# Shaping a minibinder against a YozE family protein

The surface this binder covers is a patch of helices and neighboring loops, with hydrophobic side chains lying among polar and charged ones. It belongs to a YozE family protein from Bacillota, and the sequence used may be a single domain of it. The binder is a helical miniprotein of 85 residues. Every structure and binding verdict here comes from computation, not from experiment.

Target sequence: MKFIIWLKHIKEINRPVGDLAYDILRDRNFPNSNNYADMSSYLERKLDRNQFKMFEKLYELYKSDIN

Starting binder: SPEQRELLMAASRPVIRAYVSGNLEELDQLLAAAEAIAAGEDVDEEALPGVPPEERREFLRLMRQLSPESRQRMVDFVRRVRAQA

Here is the predicted structure of the unmutated complex.
Amino acid sequence: MKFIIWLKHIKEINRPVGDLAYDILRDRNFPNSNNYADMSSYLERKLDRNQFKMFEKLYELYKSDIN
Amino acid sequence: SPEQRELLMAASRPVIRAYVSGNLEELDQLLAAAEAIAAGEDVDEEALPGVPPEERREFLRLMRQLSPESRQRMVDFVRRVRAQA
């Protein structure tokens, strides 16, 4: 499962996590490769430090996914 | 069961929020509640004072609808999340 598809299932999470999920999902320039290096490099340029740390934690959970 | 999978995903939301927000008190309370429900105990909202009231109610409601197998999967998930925190 691609990260952005997984993110659609959890976008209902309360703020601030839900806000980040929606921002990524509506970003037309977000990398389509499902490659961590591409996604992290892109978001590192777009997100502030706290938001980027949130992304890193979300990605860790995506890799260890409950499904 | 597709129904159990949807319940698991919904029940995981407060756990994901607590972890990403760095709130260890909430994670510990969610884990203890999940463990108790999996052990067959009744858990009151007052066991989760660090968790927002709406999230406590929804988490407990969803956990009660999970099968014994799904309850153990939730416990295992929250244990892994807590270990990463």

All substitutions are in the binder. Each variant is made from the best design so far and compared with it.

## 1. R13L

In the binder's first helix, R13 lies against the target's E12 and I13. What happens when leucine takes its place?

The substitution is predicted to improve binding, and R13L becomes the best design so far. Leucine keeps the contact with target I13 and exchanges E12 for H9. A compact hydrophobic side chain probably suits this spot better than a long, charged one.

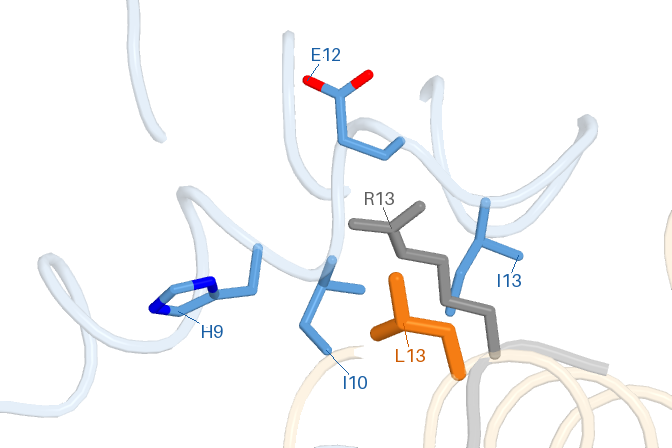
R13L beside target H9, I10, E12 and I13, with the old side chain gray, the new one orange and target residues blue. In every panel, a dashed line is a polar contact in that particular model; the text counts only contacts that most of the models share.

## 2. V20W

Binder V20, further along the first helix, nestles among target V17, M54 and L58. How does tryptophan fare there?

It is predicted to impair binding. The ring also reaches target K57 and L61, but elsewhere binder L13, I16 and E55 lose their contacts with target I13, L61 and N14, respectively. The extra bulk seems to shift the binder out of position.

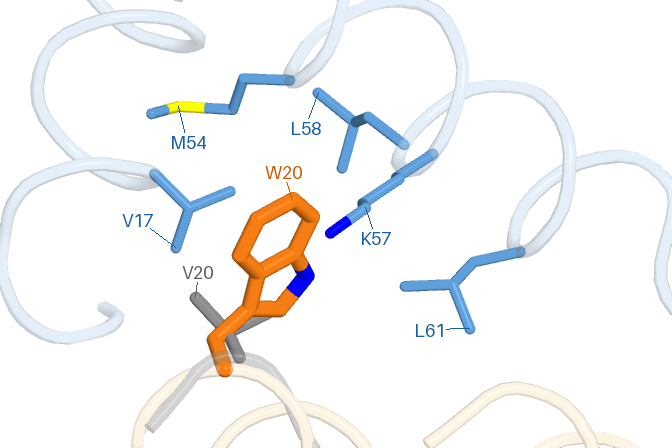
V20W with target V17, M54, K57, L58 and L61, the old binder overlaid on the new pose.

## 3. L13S

Binder L13 rests on target H9 and I13. What does a small, polar serine do in its place?

L13S is predicted to be harmful. Serine hydrogen-bonds to the backbone of target E12 but gives up leucine's packing, and binder R73 loses its hydrogen bond to the backbone of target I66. The new bond apparently cannot make up for these losses.

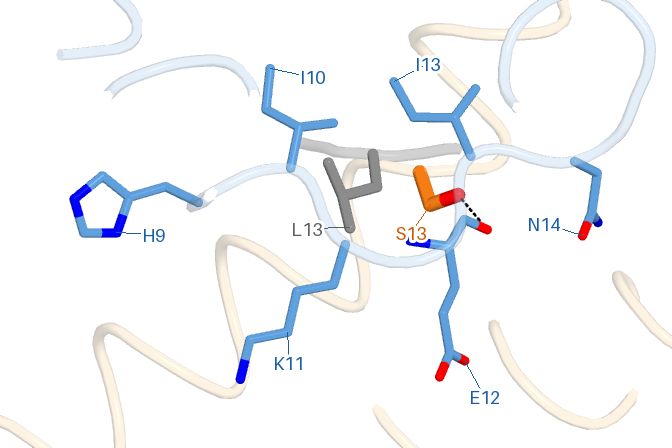
L13S beside the target stretch from H9 to N14.

## 4. E55H

From the third helix, binder E55 forms a hydrogen bond with target N14. Can histidine do the same job?

The change is predicted to impair binding severely, and the binder can no longer be placed with confidence. Histidine can form hydrogen bonds, but it lacks glutamate's negative charge and flexible reach, either of which may matter beside this target loop.

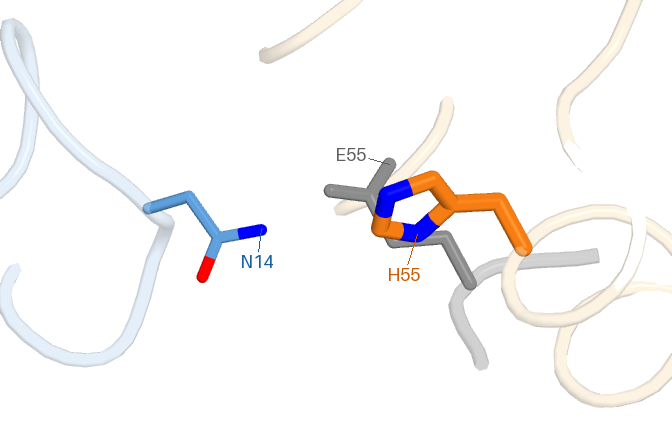
E55H near target N14.

## 5. L13R/R17H

Binder L13 touches target H9 and I13, and binder R17 also leans on I13. What comes of restoring arginine at 13 while putting histidine at 17?

Together they are predicted to impair binding. Arginine makes a salt bridge with target E12, hydrogen-bonds to the H9 backbone and touches I10 and I13, while histidine meets target I13 and N14. The result agrees with the earlier preference for leucine, though histidine's share is unknown.

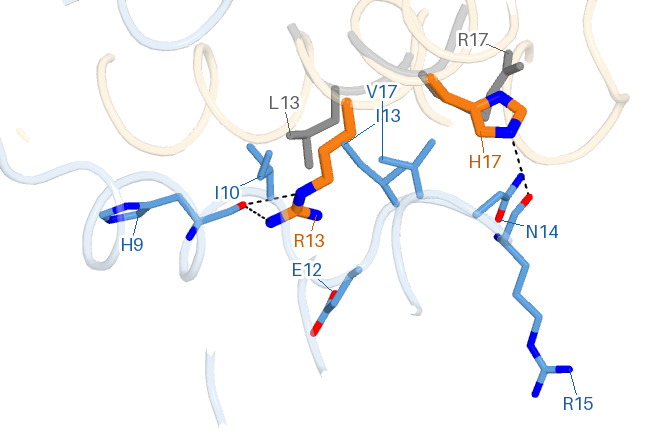
L13R/R17H with target H9, I10, E12, I13, N14, R15 and V17.

## 6. R80Y

In the fourth helix, binder R80 donates a hydrogen bond to the backbone of target D65. How does tyrosine compare?

The predicted effect is harmful. Tyrosine settles against target S64, and the backbone bond disappears. Arginine's long reach and hydrogen-bond donors probably suit this loop better than an aromatic ring does.

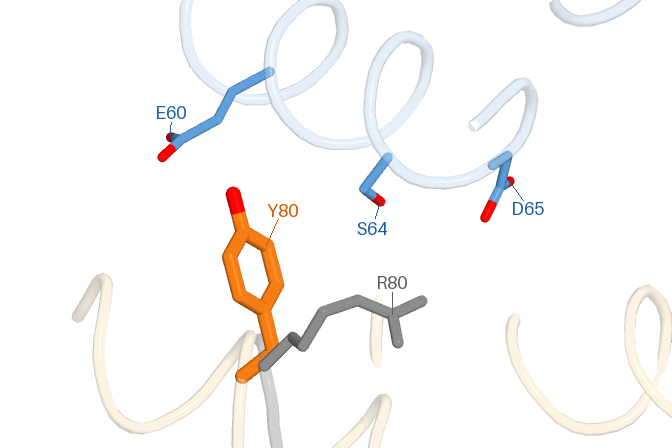
R80Y near target E60, S64 and D65.

## 7. L13V/G22M

Binder L13 covers target H9 and I13, while G22, in a binder loop, only grazes target K57. What if they become valine and methionine?

This pair is predicted to be very harmful. Methionine lies against target K57, but valine retains only target I13, and binder R73 loses its backbone bond to target I66. Valine may be too short, or the loop may need glycine's flexibility; the variant cannot tell us which.

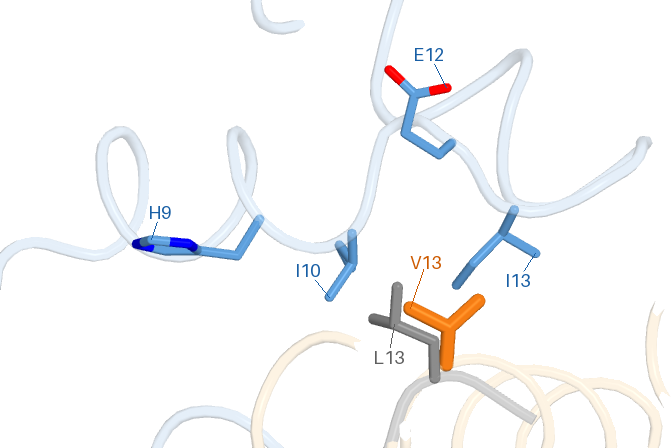
L13V with target H9, I10, E12 and I13.

## 8. L13D

Aspartate branches much as leucine does, but carries a charge. Can it replace binder L13 against target H9 and I13?

L13D is predicted to impair binding greatly. Aspartate touches only target I13, and the bond from binder R73 to target I66 is again absent. A carboxylate is probably costly beside a hydrophobic side chain, and the nearby target E12 may repel it.

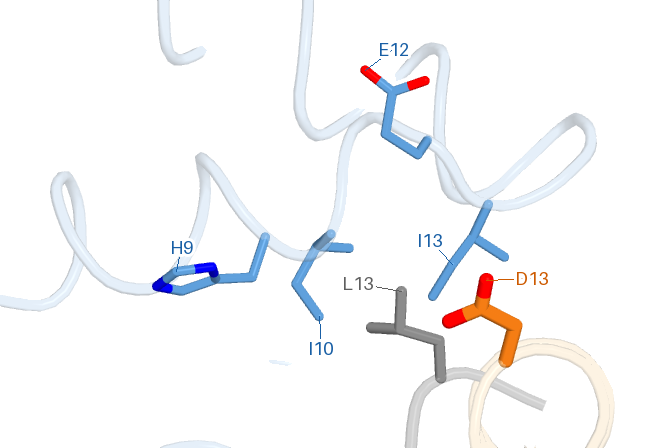
L13D with target H9, I10, E12 and I13.

## 9. I16H/R17H

Binder I16 sits among target I10, I13 and L61, and its neighbor R17 touches target I13. What do histidines at both positions bring?

They are predicted to do serious harm, leaving no reliable model of the complex. A polar ring in the hydrophobic surroundings of position 16 is a plausible cause, but neither substitution is tested alone.

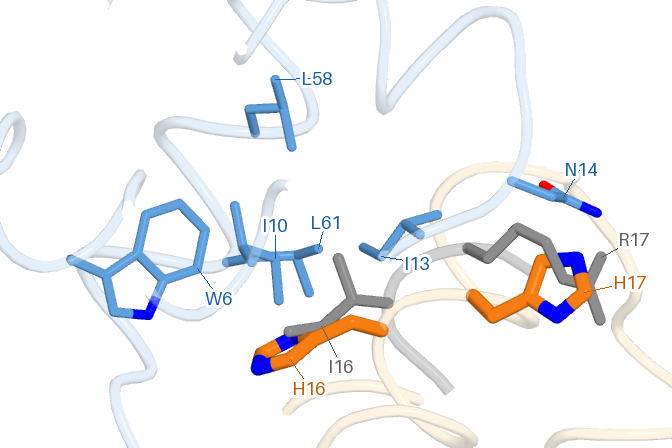
I16H/R17H with target W6, I10, I13, N14, L58 and L61.

## 10. L13D/V20I

Binder L13 contacts target H9 and I13, and binder V20 contacts target V17, M54 and L58. How does aspartate at 13 fare alongside the slightly larger isoleucine at 20?

Predicted binding is much impaired, and the binder's placement becomes uncertain. L13D is already very harmful in the predictions by itself, so this says little about isoleucine at 20.

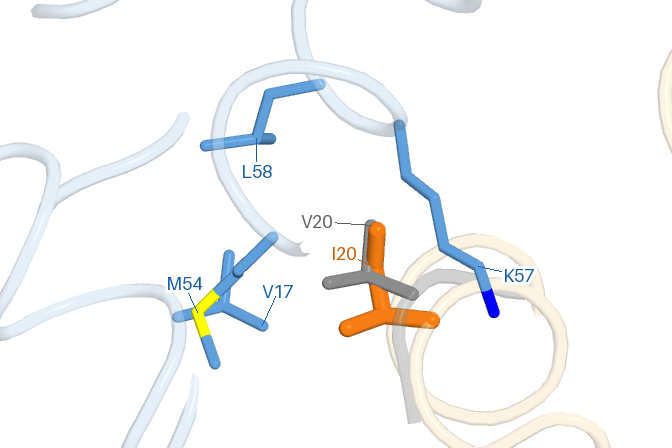
V20I with target V17, M54, K57 and L58.

## 11. L13Y

Tyrosine offers more surface than leucine. What does it make of binder L13's seat on target H9 and I13?

The substitution is predicted to be very harmful. Tyrosine touches target H9, I10 and I13 and hydrogen-bonds to the H9 backbone, but binder I16 loses target I10. The ring may crowd its neighbor, so added contacts at one position need not help the whole interface.

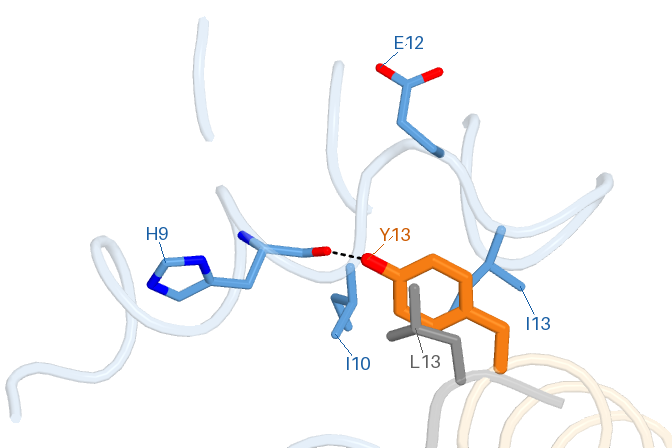
L13Y with target H9, I10, E12 and I13.

## 12. R73F

Binder R73, in the fourth helix, hydrogen-bonds to the backbone of target I66. What happens with phenylalanine beside that hydrophobic residue?

R73F is predicted to impair binding sharply, and no trustworthy pose emerges. Phenylalanine's side chain cannot donate the hydrogen bond, and its rigid ring may also fit poorly here.

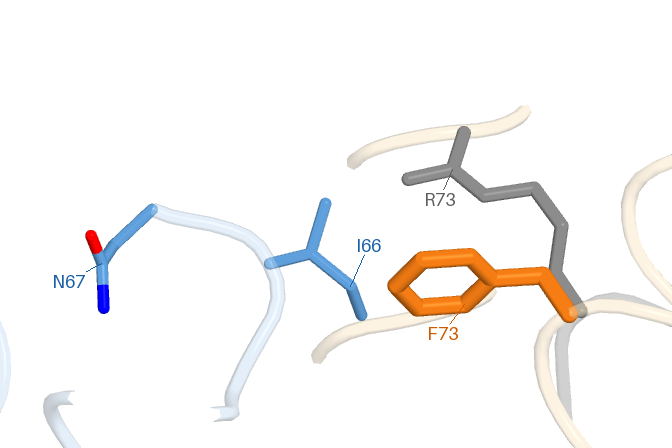
R73F near target I66 and N67.

## 13. L13N/Y19W

Binder Y19 lies along target K57 and L61 and hydrogen-bonds to target E60, while binder L13 meets target H9 and I13. What follows from asparagine at 13 and tryptophan at 19?

The combination is predicted to be very harmful, with the docking left unresolved. Asparagine makes position 13 polar, and tryptophan removes the hydroxyl available to target E60. Either could be responsible.

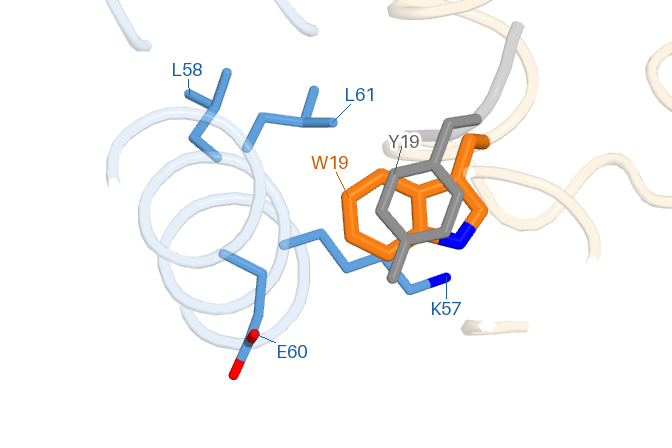
Y19W with target K57, L58, E60 and L61.

## 14. R17A/L30I

Binder R17 leans on target I13, whereas L30, in the second helix, has no consistent contact with the target. What do alanine and isoleucine do at these positions?

The pair is predicted to improve binding greatly, and joins R13L in the best design so far. Alanine touches target I13 and R15. Target R15 also forms salt bridges with binder E26 and E55 and rests against binder P52, while binder I16 gains target W6. Binder L8 leaves target I66, and E55 gives up target N14.

Removing the binder's arginine plausibly makes room for the target's and relieves repulsion between them. L30I may also adjust the binder's own packing, so neither substitution earns sole credit.

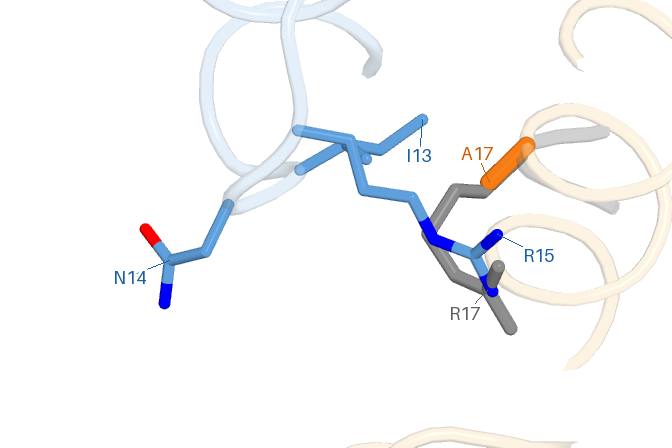
R17A with target I13, N14 and R15.

## 15. P14E

Binder P14, in the first helix, makes no lasting contact with the target. What does glutamate do here, within reach of target R15?

It is predicted to impair binding badly. Glutamate does form a salt bridge with target R15, but binder P52 loses that residue, A17 loses target I13, and V20 loses target K57. The new acid may draw R15 out of place, or proline may be needed to shape the helix.

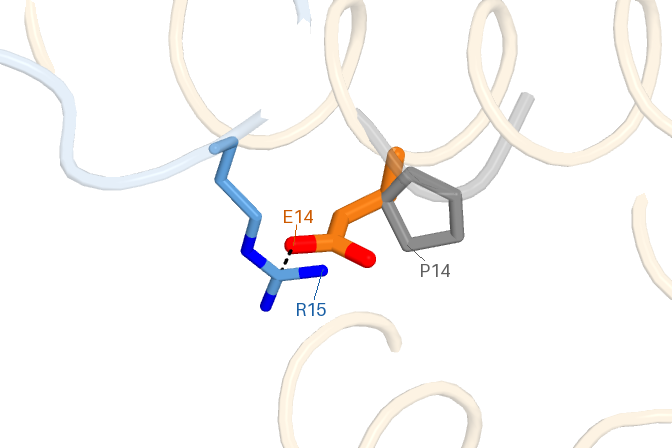
P14E and target R15, the old binder overlaid on the new pose.

## 16. Q84N

Near the end of the fourth helix, binder Q84 hydrogen-bonds to target S64. Does shortening it to asparagine matter?

The change is predicted to be harmless but no real gain, so Q84 stays. Asparagine loses the bond and only brushes target E60, while binder R73 gains a hydrogen bond to the backbone of target N67. The original bond may be dispensable, or the new one may offset it.

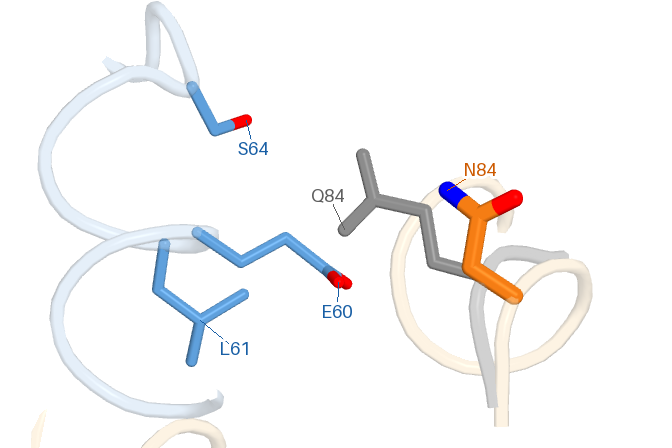
Q84N near target E60, L61 and S64.

## 17. L13A

Binder L13 still spans target H9 and I13. How does alanine, nonpolar and helix-friendly, serve there?

L13A is predicted to impair binding. Alanine keeps target I13 but loses H9, although binder L8 regains target I66. A methyl group is probably too small to cover the surface that leucine does.

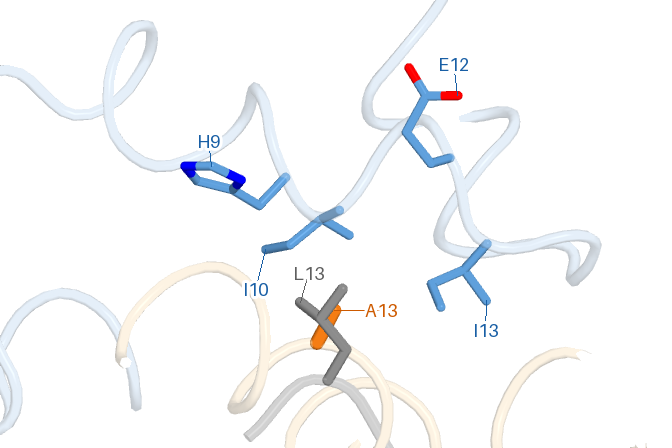
L13A with target H9, I10, E12 and I13.

## 18. L13E/E55V

Binder L13 sits on target H9 and I13, and binder E55 pairs with target R15. What results from glutamate at 13 and valine at 55?

The prediction is a severe impairment of binding. Glutamate touches only target I13, and valine makes no stable contact. Binder M9 and I16 both lose target W6, and A17 loses target I13. An acid near target E12 and a missing salt bridge are both plausible costs, but cannot be separated here.

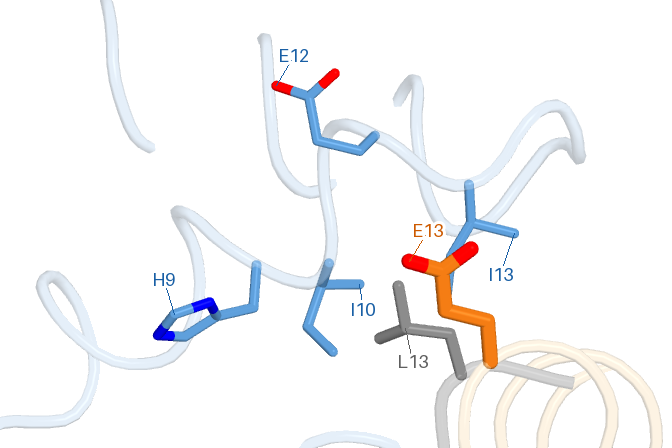
L13E with target H9, I10, E12 and I13.

## 19. E26K

From the second helix, binder E26 forms a salt bridge with target R15. What happens when lysine reverses its charge?

E26K is predicted to be very harmful. Lysine finds no lasting partner, and binder I16, A17 and V20 lose target W6, R15 and K57, respectively, despite new contacts around target S64 and I66. Replacing attraction with repulsion probably unsettles the arrangement around R15.

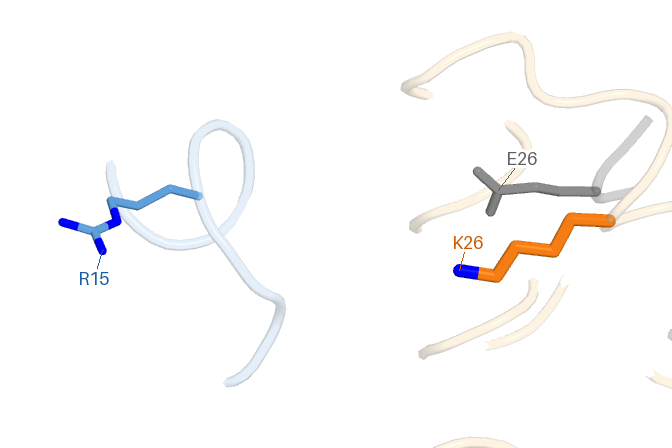
E26K and target R15.

## What this target wants from a binder

The best design overall carries R13L/R17A/L30I. It is predicted to bind far better than the starting design, and its interface is modelled with confidence.

Final binder: SPEQRELLMAASLPVIAAYVSGNLEELDQILAAAEAIAAGEDVDEEALPGVPPEERREFLRLMRQLSPESRQRMVDFVRRVRAQA

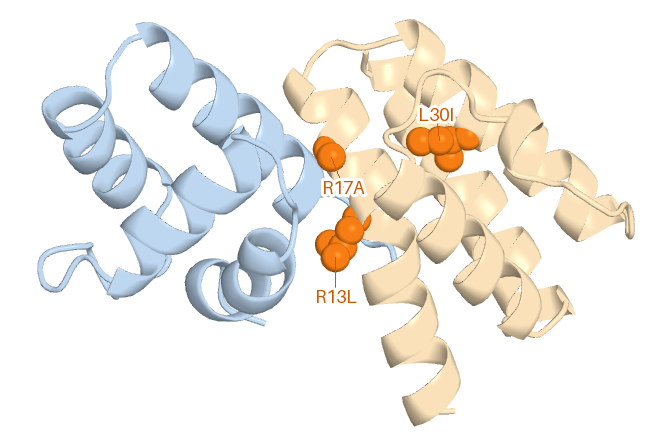
The final complex, with the target pale blue, the binder pale orange and side chains that differ from the start as orange spheres.

The predictions favor a hydrophobic face on the binder's first helix, with side chains of moderate size. Leucine at 13, against target H9 and I13, fares better than the smaller, aromatic, polar or charged residues tried. Binder I16 meets target W6, I10 and L61, and V20 fits among target V17, M54, K57 and L58. Binder M9 and Y19 flank this face, with the tyrosine hydrogen-bonding to target E60.

Around target R15, the predictions favor acids at binder 26 and 55, proline kept at 14, and alanine at 17, though that alanine is tested only with L30I. On the fourth helix, they favor arginines at 73 and 80 to reach the backbone of target I66 and D65. Binder F77 and V81 add hydrophobic contact, while position 84 tolerates a shorter amide.

The predictions argue against bulky rings at 13 and 20, an acid at 13, a positive charge at 26, and aromatic replacements for R73 or R80. A new contact, even a salt bridge, is best judged by what happens to the contacts around it.